Designing a nanobody against a bacterial helix-turn-helix protein

An aspartate wedged between two leucines puts a negative charge in the middle of a largely hydrophobic site on our target, a bacterial helix-turn-helix domain-containing protein. Every structure and binding effect described here is predicted by computer, not measured.

Target sequence: MESQTAYKLLFTDYPDVVNVEQMCEMLGGICDKTAYRLLKSGKIKSFIVGRRYRIPKLNILEYLDLIEKSTA

Starting nanobody: EVQLVESGGGLVKPGGSLRLSCAASGFTVSDNSMAWFRQAPGKEREFVSAIFTVGITRYADSVKGRFTISRDNAKNSLYLQMNSLRAEDTAVYYCAAFVRLSYDELRLYWGQGTLVTVSS

Predicted complex (target, then binder):
């Protein structure tokens, strides 16, 4: 119970789906070029609406190793 | 067994510095994401800083440029260097660790807290 609450406390000010600028902030202030490389390579999964990336916050948390992984 | 023990808190004047330590046992600090939180009297616990397994560090806006998170693998410890302290930094500071117990289990552990008082 507390582990899931603590994940939310790390990024309380961010919505469930973020834009590239917000992703850069969440990742400690990385530059746009690094963020786009992570998105294009699929290291952080996302989708595109219009011409803009939309990044689920949970995918950023997975990249940071901050969520429980499901057994398949 | 996982344990986190904070130390280094105390009374300091505005503009001063303190270094908080968090000694970890039961896991390796370099293999797990860790963070500092703080809680002022009558307020909710708030994020201060984190260091993630991928090497990324993050800071709350209120402490950026003044606080530095680090770890020492040889001492299995997490640190928070706090510079240019202000009255609003007064709080109990907690060490937290996101410890991976297995592929599908990640658990949050907290230390007991260490009090930092910034007062003239």
């Amino acid at each position: 119970m507390e582990s899931q609450t603590a994940y939310k406390l790390l990024f309380t000010d961010y919505p469930d789906v973020v834009n590239v600028e917000q992703m850069c902030e969440m990742l400690g202030g990385i530059c746009d070029k690094t963020a786009y490389r992570l998105l294009k390579s699929g290291k952080i999964k996302s989708f595109i609406v219009g011409r803009r990336y939309r990044i689920p916050k949970l995918n950023i948390l997975e990249y940071l190793d901050l969520i429980e992984k499901s057994t398949a | 067994e996982v344990q986190l023990v904070e130390s280094g808190g105390g009374l300091v004047k505005p503009g001063g510095s303190l270094r908080l330590s968090c000694a970890a046992s039961g896991f390796t600090v370099s293999d797990n994401s860790m963070a500092w939180f703080r809680q002022a009297p009558g307020k909710e616990r708030e994020f201060v800083s984190a260091i993630f397994t991928v090497g990324i560090t993050r800071y709350a806006d209120s402490v950026k440029g003044r606080f530095t998170i680090s770890r020492d693998n040889a001492k299995n410890s997490l640190y928070l260097q706090m510079n240019s302290l202000r009255a609003e930094d007064t709080a109990v500071y907690y060490c937290a660790a996101f410890v991976r117990l297995s592929y599908d289990e990640l658990r949050l552990y907290w230390g007991q807290g260490t009090l930092v008082t910034v007062s003239s």

Numbering runs sequentially along each chain, not by an antibody scheme, and residues belong to the binder unless marked as the target's. The aspartate, target D65, pairs with R100 of the CDR3 loop, while F37, F47 and F98 gather around target L10. Each candidate is compared with the working design, the best so far.

In CDR3, Y103 rests on target K69, L106 covers target L66 and I67, and R107 grazes target S3. Does Y103S/L106R/R107S reduce binding?

Result: No, predicted binding holds, though the candidate is not adopted. R106 forms salt bridges with target D65 and E68, while R100 loses its hydrogen bond to the target I67 backbone. Gains and losses may cancel.

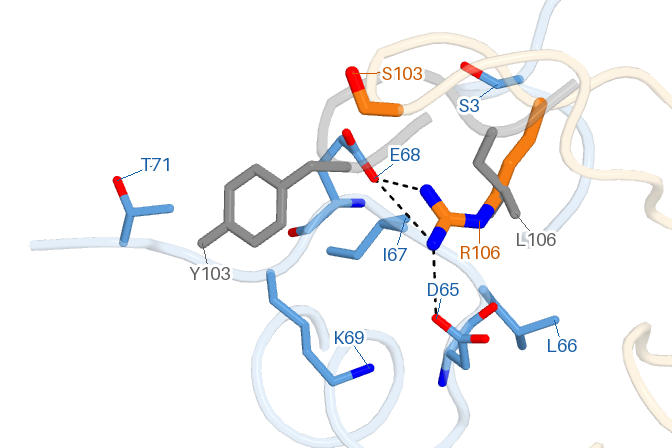
L106R and Y103S near target D65, E68 and K69, with old side chains gray, new ones orange and target residues blue. In every panel, a dashed line is a polar contact in that particular model; the text counts only contacts that most of the models share.

T53, in CDR2, lightly contacts target L64 and D65. Is T53D affinity-enhancing, affinity-reducing or neutral?

Result: Strongly affinity-reducing, by prediction. No reliable binding arrangement emerges, plausibly because the new carboxylate repels target D65.

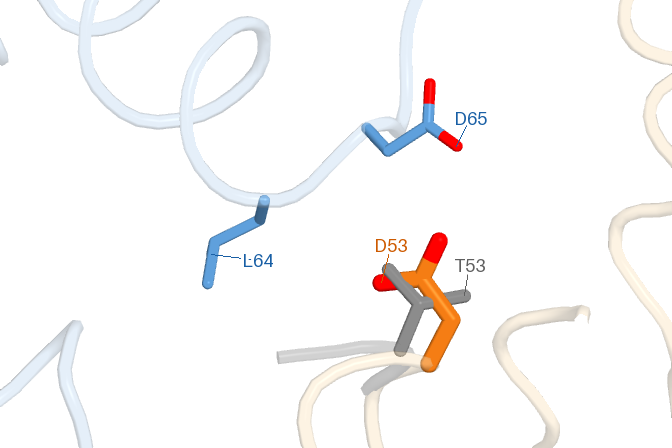
T53D overlaid on the earlier pose, beside target L64 and D65.

R58, in CDR2, hydrogen-bonds to the target L10 backbone and lies against target F11 and M26. F98, in CDR3, contacts target A6, L10 and L66, and Y103 meets target K69. Is binding preserved in R58K/F98L/Y103G?

Result: No, predicted binding drops sharply, with no dependable complex to inspect. Leucine may underfill the ring's space, but the three effects cannot be separated.

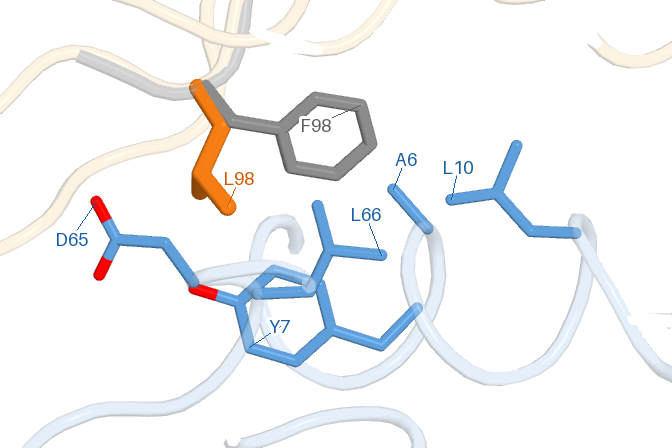
F98L overlaid near target A6, L10 and L66.

R58 and F98 both reach target L10, and L106 sits on target L66 and I67. Would you expect R58N/F98S/L106P to keep, gain or lose binding?

Result: Likely to lose much of it. The binder's placement becomes uncertain. The smaller side chains probably give up hydrophobic packing, and proline may distort CDR3.

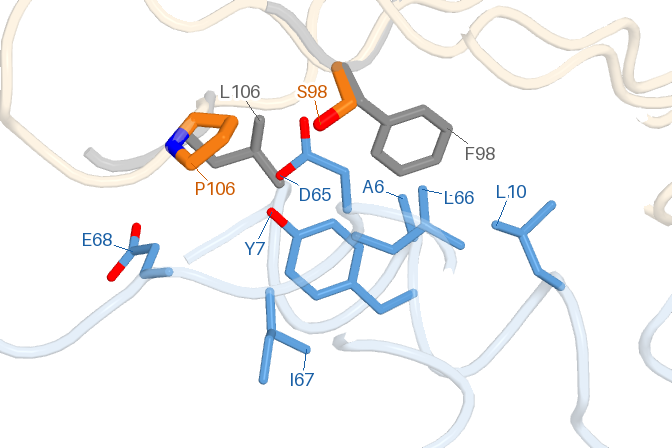
L106P and F98S overlaid near target L10, L66 and I67.

R100 holds the salt bridge to target D65, while its CDR3 neighbours D104 and L108 touch target T71 and A6 respectively. Is R100I/D104K/L108Y a better binder than the working design?

Result: No, it is predicted to be far poorer, and docks unconvincingly. Isoleucine cannot form a salt bridge, and tyrosine may crowd the target's first helix.

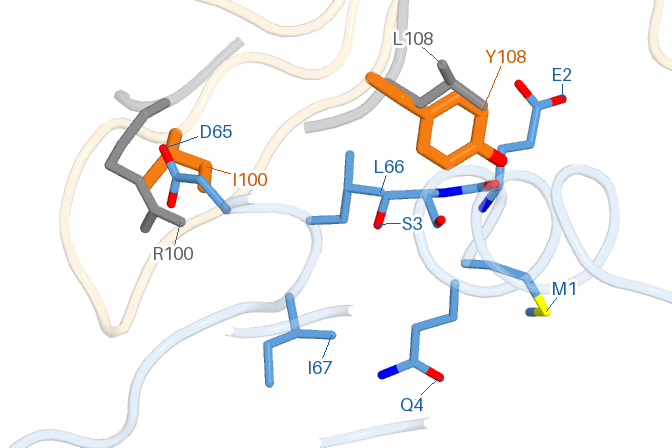
L108Y and R100I overlaid near target S3, D65 and I67.

D104 touches target T71, L106 target L66 and I67, and L108 target A6. Does D104Y/L106Y/L108V reduce binding?

Result: No, computed binding holds, and the working design stays. Y106 keeps leucine's contacts and hydrogen-bonds to target D65, and V108 still reaches target A6. Perhaps offsetting this, F98 leaves target L66 and R100 loses its backbone hydrogen bond.

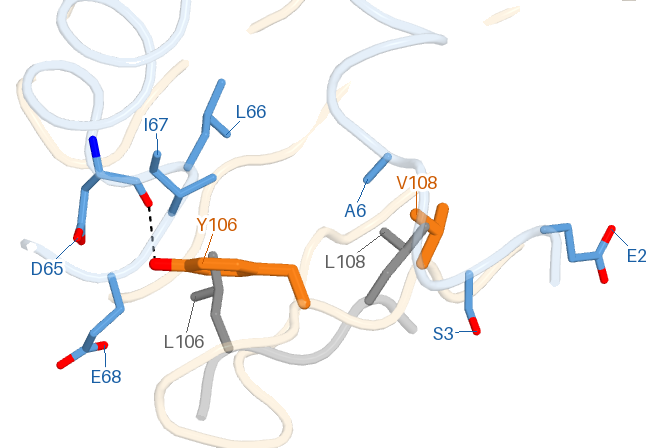
L106Y and L108V with target A6, D65, L66 and I67.

R100 engages target D65 and I67, Y103 leans on target K69, and R107 skims target S3. How would you categorise the effect of R100Y/Y103F/R107I on affinity?

Result: A large predicted reduction, with no trustworthy complex. Losing the positive charge beside target D65 is again a reasonable suspect.

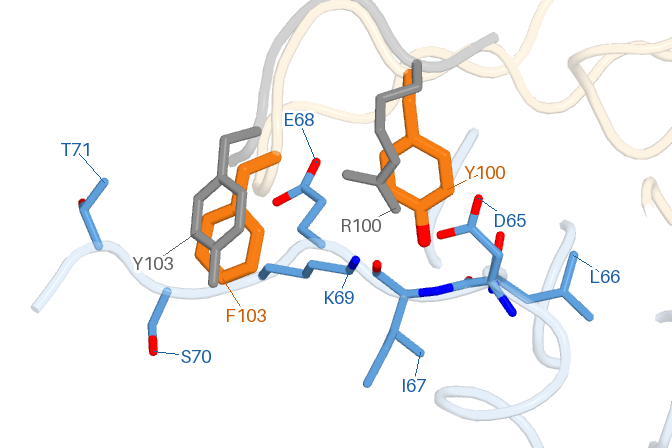
R100Y and Y103F overlaid near target D65, I67 and K69.

A50, in CDR2, just reaches target L10, whose backbone R58 bonds to, and Y103 contacts target K69. Is binding preserved in A50K/R58L/Y103F?

Result: No, modelled binding is much reduced, and the pose is uncertain. Lysine probably fits badly beside the hydrophobic target L10, and leucine cannot supply arginine's hydrogen bond.

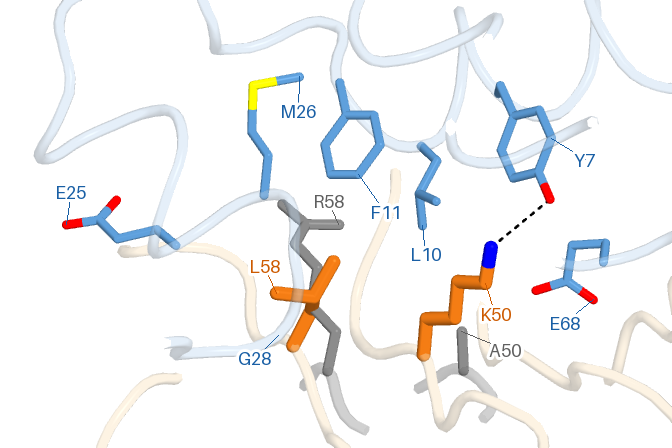
R58L and A50K with target L10, F11 and M26.

L108 lies against target A6 in the first helix. Should L108V alone keep, gain or lose binding?

Result: It is expected to keep it, and the working design is unchanged. V108 now contacts target L9, as does F98. A smaller hydrophobic side chain seems sufficient here.

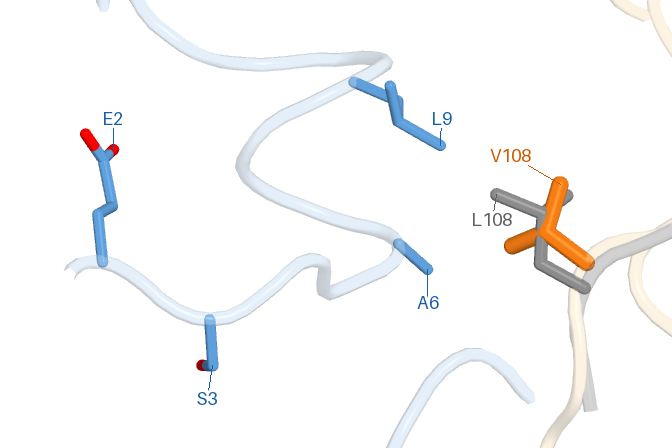
L108V with target S3, A6 and L9.

T53 brushes target L64 and D65, R100 pairs with that aspartate, and Y103 meets target K69. Does T53S/R100L/Y103T make a better binder?

Result: No, the prediction is much poorer, without a settled binding mode. An uncharged residue at position 100 again accompanies a large loss, though other mutations come with it.

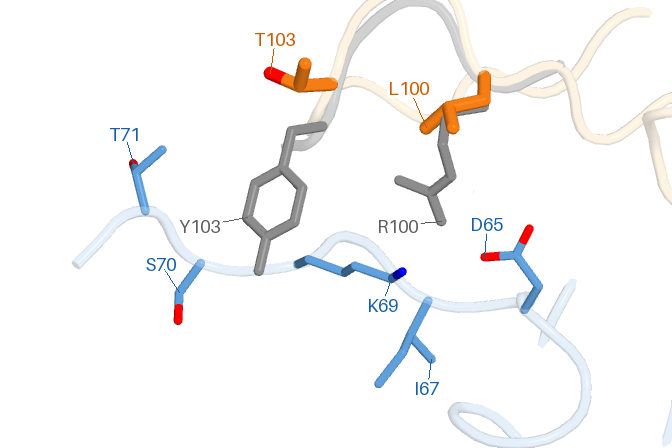
R100L and Y103T overlaid near target D65, I67 and K69.

T57, in CDR2, and E105, in CDR3, make only glancing contact with target G28 and E68 respectively, while Y103 rests on target K69. Does T57I/Y103E/E105R reduce binding?

Result: Yes, predicted binding falls. No clear pose emerges, and the few original contacts do not explain the loss.

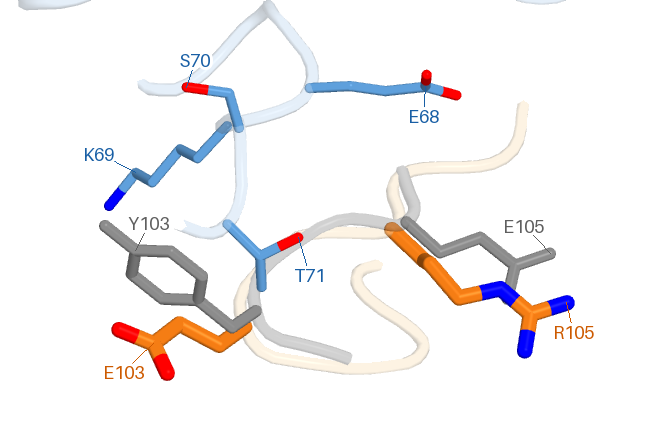
Y103E and E105R overlaid near target E68 and K69.

F52, in CDR2, presses on target L64 and L66, R100 pairs with target D65, and L106 covers target L66 and I67. Is F52V/R100K/L106F enhancing, reducing or neutral for affinity?

Result: Heavily reducing, as computed, with no well-defined complex. Valine may be too short to span the two target leucines, although that mutation is not tested alone.

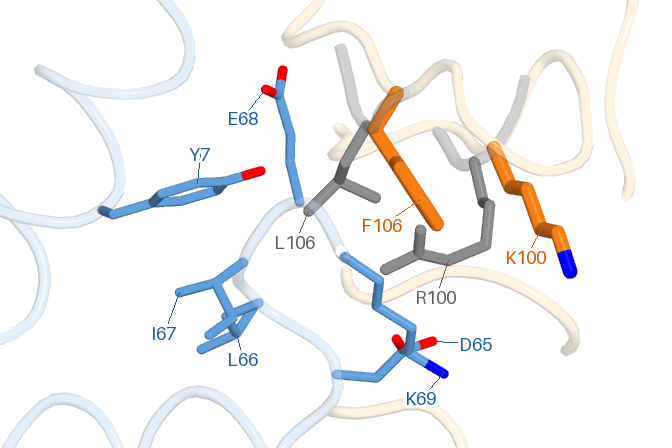
L106F and R100K overlaid near target D65, L66 and I67.

R58 bonds to the target L10 backbone, R100 pairs with target D65, and Y103 touches target K69. Is binding preserved in R58K/R100K/Y103F?

Result: Yes, essentially preserved in the prediction, but the mutations are not kept. K58 bonds to the target E25 backbone instead, K100 retains the salt bridge, and F103 hardly meets the target. Since both lysines are tolerated here, suspicion for their earlier losses shifts toward companions such as F98L and F52V.

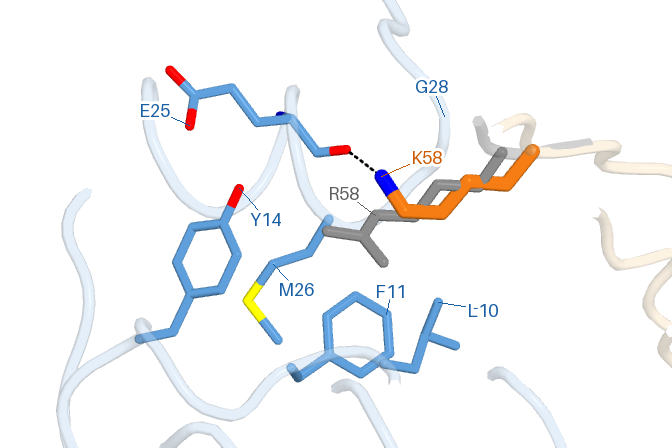
R58K with target L10, F11, E25 and G28.

F98 spans target A6 and L10 in the helix and target L66 in the C-terminal loop. Would F98T keep, gain or lose binding?

Result: It is expected to lose a great deal, and cannot be placed reliably. This mutation isolates position 98, suggesting that a small polar side chain cannot replace the ring bridging those two segments.

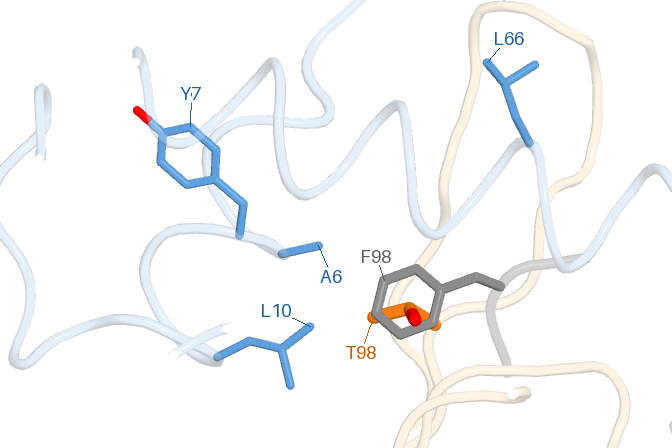
F98T with target A6, Y7, L10 and L66.

T53 grazes target L64 and D65, T57 grazes target G28, and D104 contacts target T71. Is T53S/T57I/D104Y better than the working design?

Result: Yes, it is the better predicted binder and becomes the working design. Y104 lies across target S70 and T71, while S53 and I57 remain in light contact. The ring's broader surface may help, but D104Y also appears in an earlier neutral candidate, so no mutation earns sole credit.

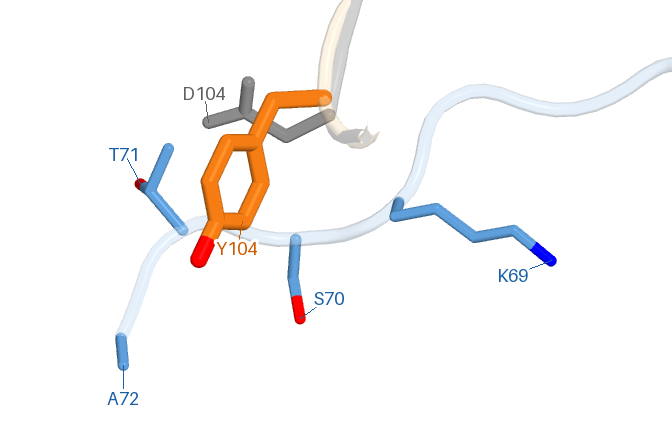
D104Y with target S70 and T71.

I56, in CDR2, sits against target L27. Does I56L reduce binding?

Result: No, it increases predicted binding and is carried forward. L56 reaches target I30 as well as L27, probably because leucine branches farther from the backbone. S53 gains a hydrogen bond to target D65, and S33 gains one to the target L64 backbone, although some packing elsewhere is lost, including F98 against target L10.

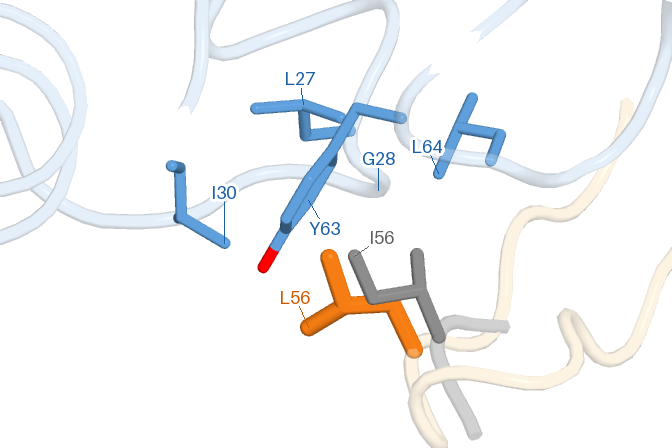
I56L with target L27 and I30.

In the working design, Y103 touches target K69, L106 runs along target D65 to E68, and L108 meets target E2, S3 and A6. Is binding preserved in Y103R/L106I/L108V?

Result: Preserved and improved, by prediction, so all three mutations are kept. R103 has no lasting target contact, I106 covers target D65 to I67, and V108 meets target S3 and A6. F98 regains target L10 and adds target Y7, so CDR3 may sit more snugly, though no single mutation can be credited.

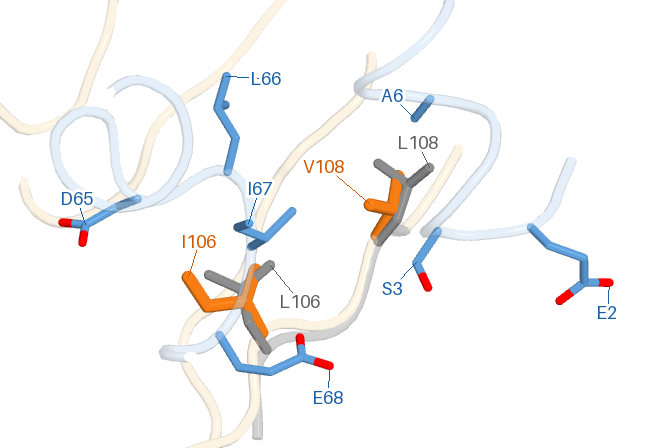
L106I and L108V with target S3, A6, L66 and I67.

S33, in CDR1, hydrogen-bonds to the target L64 backbone, S53 bonds to target D65, and I106 covers target D65 to I67. Is S33F/S53K/I106Y affinity-enhancing, affinity-reducing or neutral?

Result: Strongly affinity-reducing in the model, and not adopted. The binder shifts, with F33 against target L10 and L64 and K53 in a salt bridge with target D65. Both F52 and Y106 lack contact with target L66, suggesting that added bulk displaces useful packing.

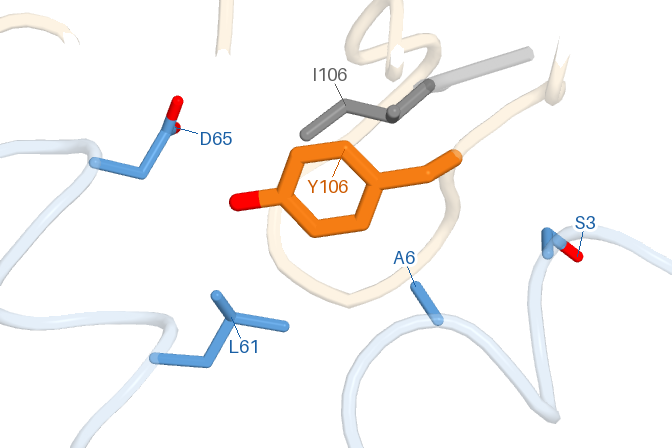
I106Y near target L61 and D65, with the old binder overlaid on the new pose.

S53 bonds to target D65, L56 contacts target L27 and I30, and I106 lies along target D65 to I67. Do you expect S53T/L56I/I106R to keep, gain or lose binding?

Result: A large loss is predicted. R106 forms a salt bridge with target D65 but gives up target L66, I56 misses target I30, and the hydrogen bonds from positions 33 and 53 disappear. Arginine at 106 is tolerated in the first candidate, so the two CDR2 reversions may bear much of the cost.

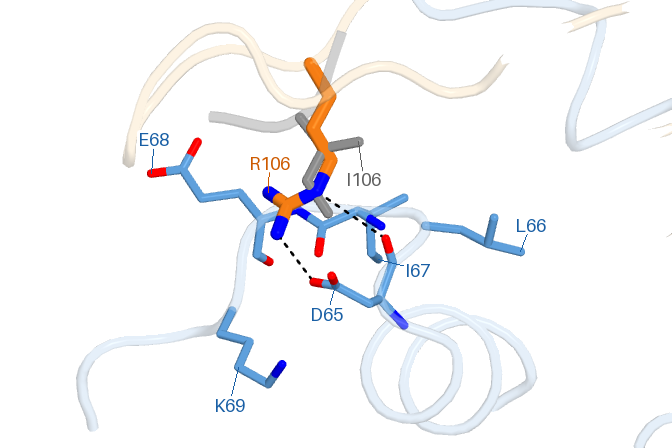
I106R with target D65, L66 and I67.

The best design overall carries T53S/I56L/T57I/Y103R/D104Y/L106I/L108V. It is predicted to bind far better than the start, with a confidently modelled interface.

Final sequence: EVQLVESGGGLVKPGGSLRLSCAASGFTVSDNSMAWFRQAPGKEREFVSAIFSVGLIRYADSVKGRFTISRDNAKNSLYLQMNSLRAEDTAVYYCAAFVRLSRYEIRVYWGQGTLVTVSS

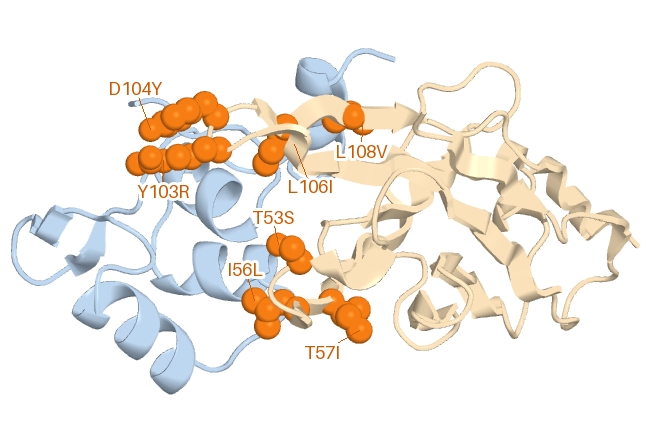
The whole final complex, with the target pale blue, the binder pale orange and side chains that differ from the start as orange spheres.

Against this target, the predictions favor hydrophobic cover for target L10, L64 and L66, supplied by F37, F47, F52 and F98, with the most direct evidence for the ring at 98. They prefer leucine to isoleucine at 56, facing target L27 and I30. Around target D65 they favor a positive charge at 100 and small hydrogen-bonding serines at 33 and 53, and a long basic side chain suits 58, although these lessons come from combined mutations. So does the support for tyrosine at 104, isoleucine at 106 and valine at 108, while 103 accepts varied side chains.

The predictions argue against aspartate at 53, shrinking F98 and, less directly, removing the charge at 100 or adding bulk at 33 and 50. An extra salt bridge to target D65 brings no predicted gain in the candidates that make one, so preserving the hydrophobic fit around it comes first.